The starting design was a 63-residue helical minibinder against thiazole synthase from Clostridioides difficile. All structures and binding outcomes described here were computed, and none was measured.

Target sequence: MDKLVLGGHEFNSRLLVGTGKYGSNNILPEVIKESGSEIITMALRRVDLDNKQENILTYIPKEMTILPNTSGATNAEEAVRIARISRKMGCGDFIKIEVISDTRYLLPDNEETIKATKILADEGFIVLPYMTPDLYAGRRLIEANAAAVMPLGAPIGSNRGLQMKEMIRIMIDELDIPIIVDAGIGKPSQAMEAMEMGADAVLVNTAIASAGDPVQMARAFKLAVEGGREAYIAKTGNVSEFANASSPLTGFLGNL

Starting binder: MSETERNILTVTRIAAAEGDRDLLKFILKFMYAMAKRDGDTDAAELVREQFAGHGFDTALFDQ

Predicted complex (target, then binder):
Amino acid sequence: MDKLVLGGHEFNSRLLVGTGKYGSNNILPEVIKESGSEIITMALRRVDLDNKQENILTYIPKEMTILPNTSGATNAEEAVRIARISRKMGCGDFIKIEVISDTRYLLPDNEETIKATKILADEGFIVLPYMTPDLYAGRRLIEANAAAVMPLGAPIGSNRGLQMKEMIRIMIDELDIPIIVDAGIGKPSQAMEAMEMGADAVLVNTAIASAGDPVQMARAFKLAVEGGREAYIAKTGNVSEFANASSPLTGFLGNL
Amino acid sequence: MSETERNILTVTRIAAAEGDRDLLKFILKFMYAMAKRDGDTDAAELVREQFAGHGFDTALFDQ
């Protein structure tokens, strides 16, 4: 069975979703169901205060893995403090590190992210650092015992697609760690593209939450992620355990 | 005092010291939902006290 493994935990879905700004939170259970997602992000410092609705937790199925993030942190110390709070609140050991001191481009600070990752991993967190795609930062995050890396595909909320895809491709090729493409995926074809490149998962929030029909869009993203993973496996699955000297076509695929 | 109640006070103090009222409000709403789900009336009441004590409208908990 082809599983996504993060910090020793297995997942069937390679689509992560968020708690974005839905018109009403009561649609969220159906969105989650149709996405097939097993992991949902929650921004602890950037809560939606314009609602008269019940707490978002009541809409998240109990079996979901909650991935709190340190959104709002501007340095490693703040990110670590937020992570410790999230665990005391009962959110579990998973944490998405976001350290963004830049207000113009909202780009993550890789150096502070590496520092926070090391501290939290040493405290038993399963750390998923959001980062600007950079091979050497990825290596430093592996050394810091990250469970995955989450390179941005494009600036947060832009929905412009995989503007950073060439740097992400290098990370996929060179790093022995799950790659979760985060931000900039505005439509299912872009999620499929990330998966076809060999990303291990994608995170999609705004493109689903802002869709005219978020439930149907969640289903479309599920299909795209599954299709992209299948295409990647089909392209790279010609290895020695398949007979290498059969037909000319099979032999051709065996030499790729 | 239960471990949950200690955690409520601890996280409230940390968030309040940062001056991040949005985070503080989120934390308290989250922990209230947890307490109600668990039937922990003492924890739920403590959250309401912290919510009111920091100037938030507890009417949100009566819905």

The binder's second helix lay along a largely hydrophobic patch, with F26, I27, F30, M31 and A33 covering target M42, L44, V47, L57, I85, M89 and C91. Binder L23 rested against target R45. From the first helix, N7 and V11 leaned on target K88, and E18 formed a salt bridge with target R81. Each variant was made from, and compared with, the best design so far, called the reference.

## Variant 1: F30→Y

The predicted effect of F30→Y was to strengthen binding, and the variant became the reference. Both rings sat against target M42, L57, M89 and C91, in the middle of the patch. Tyrosine added a hydroxyl while keeping the aromatic packing, but no new contact explained the gain.

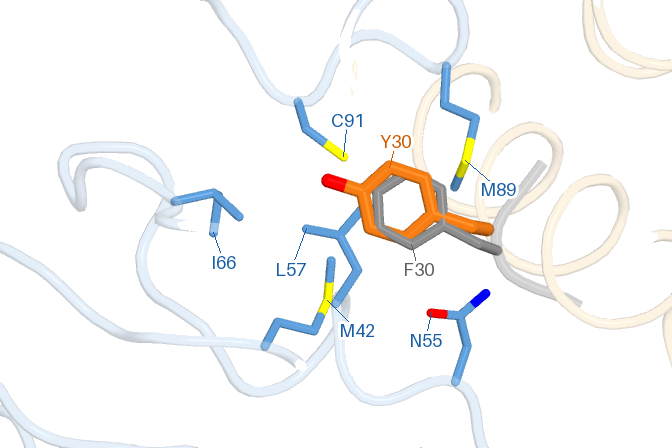
F30→Y among target M42, L57, M89 and C91, with the old side chain gray, the new one orange and target residues blue. Dashes in these pictures mark polar contacts in a single prediction; the description keeps to bonds found in a majority of the models.

## Variant 2: V11→A

The V11→A variant probably bound less strongly, going by the prediction, and was not kept. Valine on the first helix had touched target K88. With alanine the complex could not be modelled reliably, so there were no new contacts to interpret.

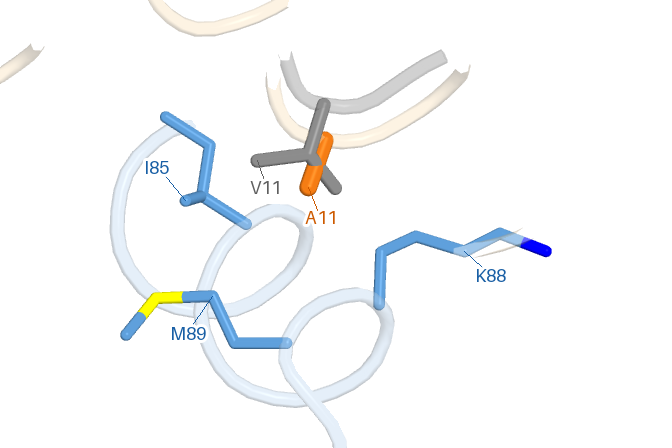
V11→A near target I85, K88 and M89.

## Variant 3: M34→K

The M34→K variant was expected to bind far more tightly than the reference, and replaced it. On the second helix, lysine lay against target L57 and G90 as methionine had, while binder R37 gained a hydrogen bond to the backbone of target I60. Lysine's long stem may have preserved the packing while its charged tip suited the edge of the patch.

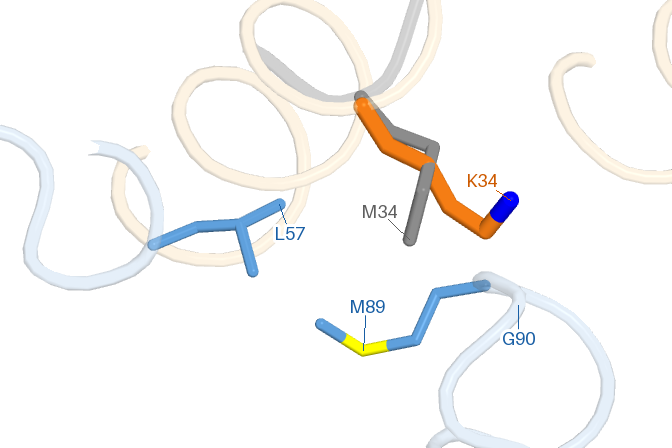
M34→K beside target L57, M89 and G90.

## Variant 4: R37→L

Modelled binding after R37→L was far worse than that of the reference, so arginine stayed. From late in the second helix, it had hydrogen-bonded to the backbone of target L57 and I60. Leucine still touched L57 and made a backbone hydrogen bond to target K62, but arginine's bonds were gone, and binder A33 lost contact with L57. The likely cause was that leucine's side chain cannot donate hydrogen bonds.

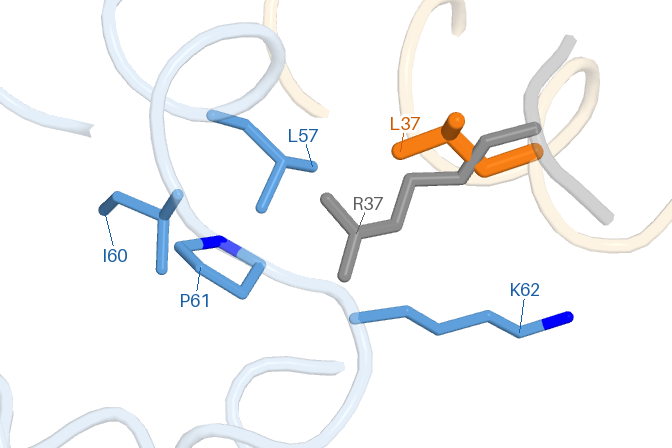
R37→L beside target L57, I60, P61 and K62.

## Variant 5: K29→R

K29→R left predicted binding about as it was, and was not carried forward. Lysine, on the second helix, had met target N55. Arginine stayed against N55 and traded a backbone hydrogen bond there for a salt bridge with target D48 and a hydrogen bond to the backbone of target Q53. Binder K25 and L60 also reached target N51. These added contacts brought no clear benefit, perhaps because water competes well for such a polar loop.

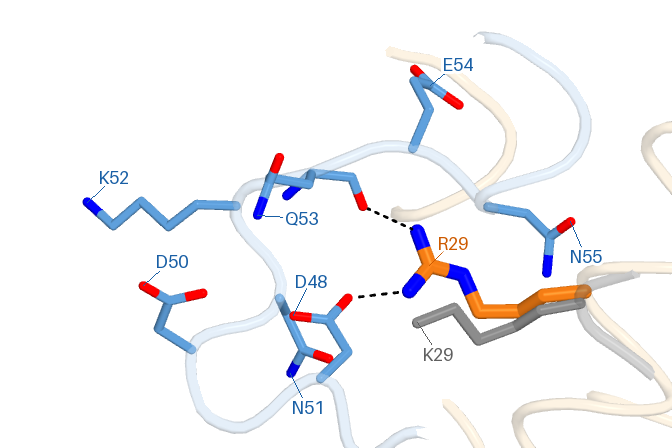
K29→R near target D48, N51, Q53 and N55.

## Variant 6: K34→N

The K34→N variant was predicted to bind less strongly and was set aside. Asparagine kept contact with target L57 but no longer reached G90, and the salt bridge between binder D20 and target R45 disappeared. A short polar side chain seemed a poor substitute for lysine's long stem.

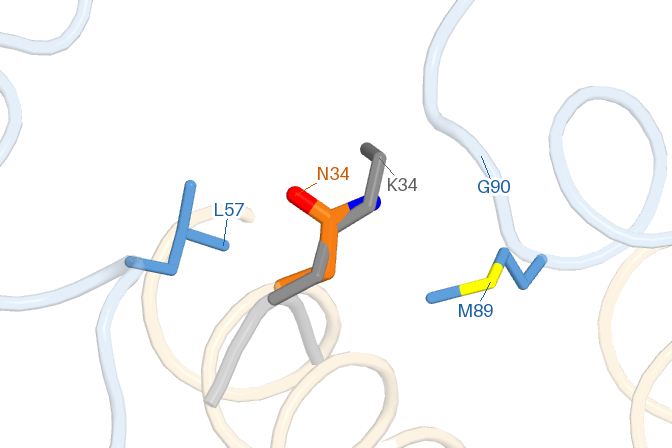
K34→N beside target L57, M89 and G90.

## Variant 7: T10→S

The T10→S variant was expected to bind about as well as the reference, which stood. Threonine on the first helix had rested on target K88, whereas serine, a methyl group smaller, only grazed it. Binder V11 picked up target I85, which may have offset the loss.

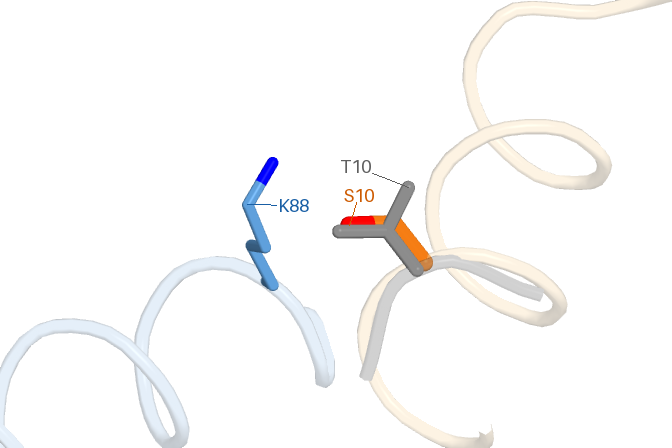
T10→S next to target K88.

## Variant 8: R37→Y

Computed binding after R37→Y was far worse than that of the reference, and the edit was dropped. Tyrosine touched target K62 but lost the packing against L57 and the hydrogen bonds to the L57 and I60 backbone. Together with the leucine result, this suggested that bulk could not replace arginine's reach and hydrogen-bonding tip.

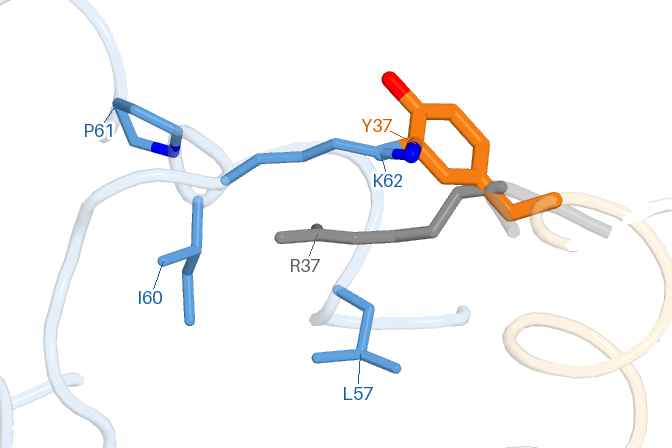
R37→Y beside target L57, I60, P61 and K62.

## Variant 9: F26→M

The modelled effect of F26→M was to weaken binding, so phenylalanine was retained. Its ring had reached from the second helix to target M42, L44, I56 and M89. Methionine kept L44 and M89 and added V47, but lost M42 and I56, while binder R37 gained a backbone hydrogen bond to target K62. A broad, rigid ring probably filled this hydrophobic site better than a flexible chain.

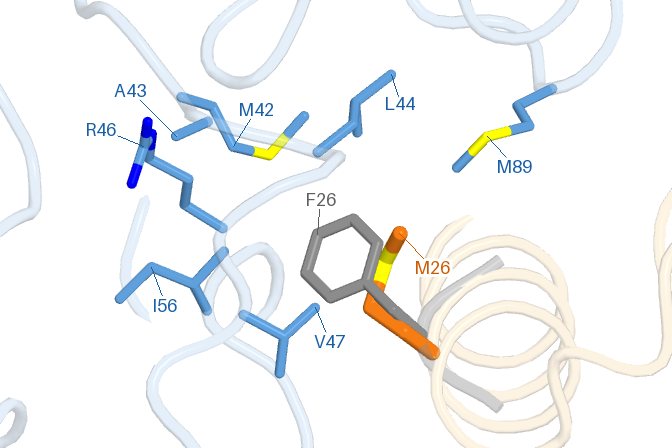
F26→M among target M42, L44, V47, I56 and M89.

## Variant 10: K34→D

The K34→D variant was predicted to bind far less strongly and was not kept. Like asparagine, aspartate touched target L57 but missed G90, and a new salt bridge from binder D38 to target K62 did not compensate. The larger penalty may have come from holding a negative charge close to the hydrophobic patch on so short a side chain.

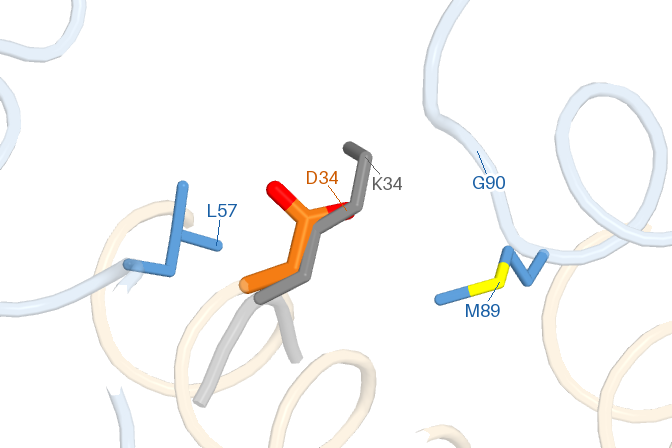
K34→D beside target L57, M89 and G90.

## Variant 11: V11→A

Made on the reference that now carried K34, the V11→A variant was expected to bind more tightly, and it became the new reference. Alanine kept valine's contact with target K88 and added M89, while binder N7 gained a hydrogen bond to K88. The smaller side chain may have let the first helix settle closer. The same edit had fared worse before M34→K, so its value apparently depended on the rest of the interface.

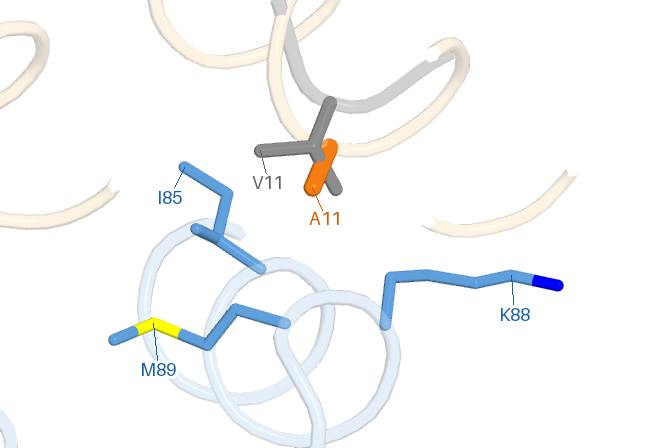
V11→A near target I85, K88 and M89.

## Variant 12: T41→D

Predicted binding after T41→D was on par with that of the reference, which was left unchanged. This position lay on the binder's third helix, and neither residue made lasting contact with the target.

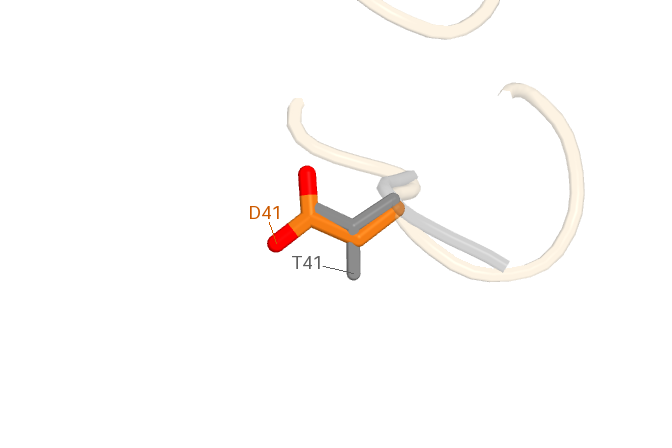
T41→D, with no target residue close enough to be drawn.

## Variant 13: I14→M

I14→M strengthened computed binding and was carried forward. Isoleucine on the first helix had touched target I85, and methionine reached R84 as well. Its longer, unbranched side chain probably lay more fully along the target helix, where the stem of an arginine can offer nonpolar surface.

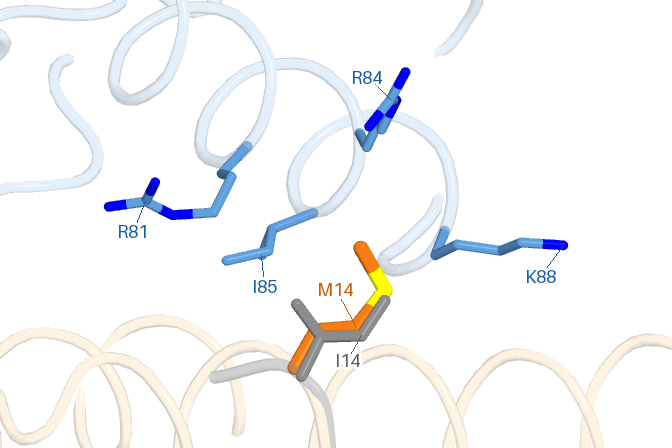
I14→M near target R81, R84, I85 and K88.

## Variant 14: I27→V

The I27→V variant probably bound about as strongly, according to the prediction, and the reference kept isoleucine. The shorter valine held on to target M89 but lost I85. That contact from the second helix seemed dispensable, possibly because binder M14 also covered I85.

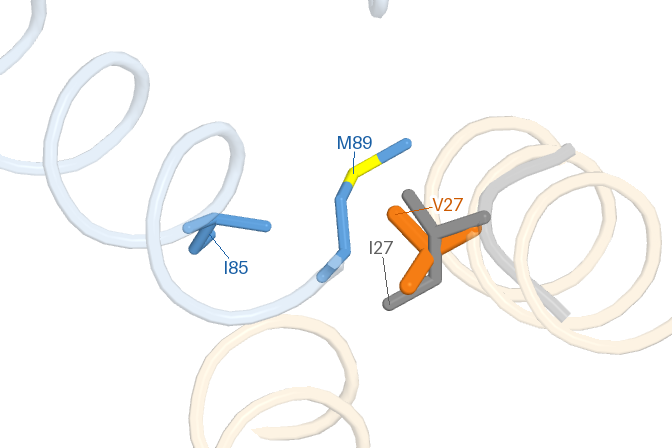
I27→V next to target I85 and M89.

## Variant 15: Y30→F

The Y30→F variant was expected to bind about as well as the reference, so tyrosine stayed. Phenylalanine kept target M42, L57, M89 and C91 and added I66, and binder K29 gained a backbone hydrogen bond to target N55. Although tyrosine had been favored in the starting design, the aromatic ring alone appeared sufficient in this later one.

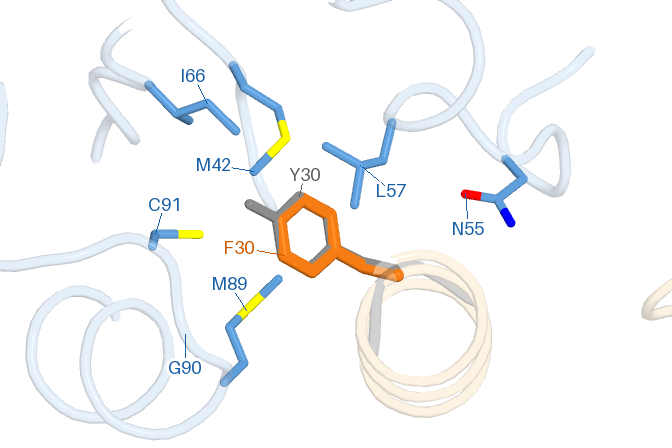
Y30→F among target M42, L57, I66, M89 and C91.

## Variant 16: L23→M

Modelled binding after L23→M was level with that of the reference, and the edit was not adopted. Both residues, early in the second helix, lay against target L44 and R45. Binder I27 gained contact with L44 while binder F26 lost target M89, suggesting a rearrangement with little net effect.

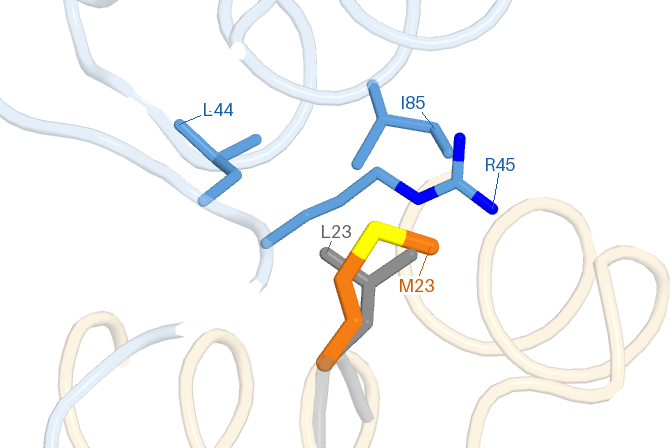
L23→M near target L44, R45 and I85.

## Variant 17: K29→R

On the current reference, K29→R again left predicted binding about the same, and lysine was retained. Here lysine had hydrogen-bonded to the backbone of target Q53 and touched E54 and N55, whereas arginine touched only E54. Neither adding contacts with this loop earlier nor removing them now seemed to matter much.

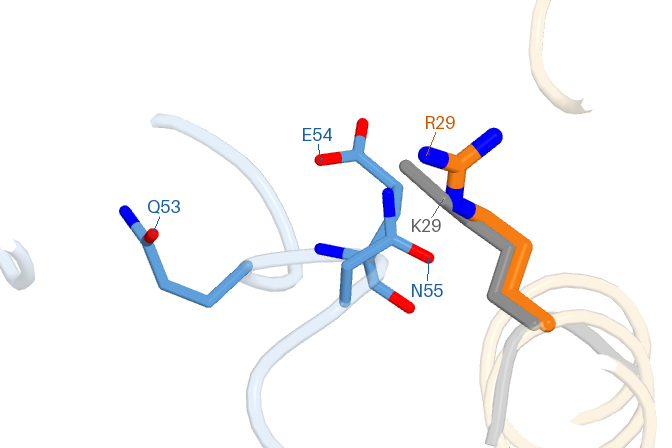
K29→R near target Q53, E54 and N55.

## Variant 18: M31→Y

The M31→Y variant was predicted to bind far less strongly and was dropped. Methionine on the second helix had rested against target M89. The tyrosine variant gave no dependable placement on the target, so crowding by the bulky ring was only a possible explanation.

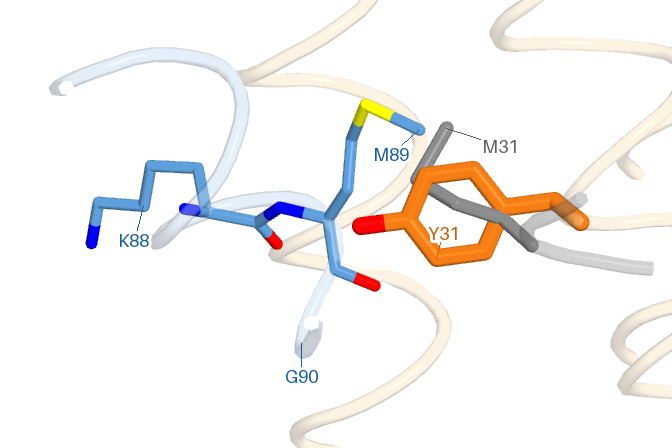
M31→Y near target K88, M89 and G90.

## The final design and what the target favors

The best design overall was variant 13, which carried V11→A/I14→M/F30→Y/M34→K. It was predicted to bind far better than the start, and its interface was modelled with confidence.

Final binder: MSETERNILTATRMAAAEGDRDLLKFILKYMYAKAKRDGDTDAAELVREQFAGHGFDTALFDQ

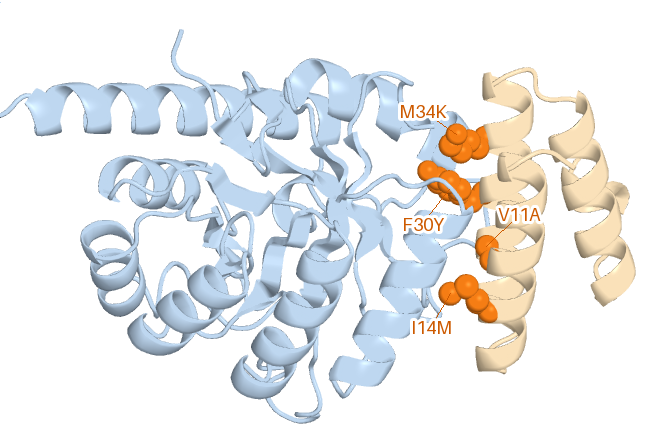
The whole final complex, with the target pale blue, the binder pale orange and the side chains that differ from the start as orange spheres.

The predictions favored a second helix that covered the hydrophobic patch around target M42, L44, L57 and M89. That meant phenylalanine rather than methionine at binder position 26, an aromatic ring at 30, and methionine rather than tyrosine at 31. Further along, they strongly favored lysine at 34 and arginine at 37, whose side chain bonded to the backbone of target L57 and I60. The substitutions to avoid there were short polar or acidic residues at 34, and leucine or tyrosine at 37.

On the first helix, the predictions favored methionine at 14, against target R84 and I85, and alanine at 11, against target K88 and M89, though alanine helped only once binder K34 was present. Binder E18 and D20 formed salt bridges with target arginines, but were never varied. Conservative edits at binder positions 10, 23, 27 and 29 made little difference, as did aspartate at 41, so these appeared to be the positions with the most freedom.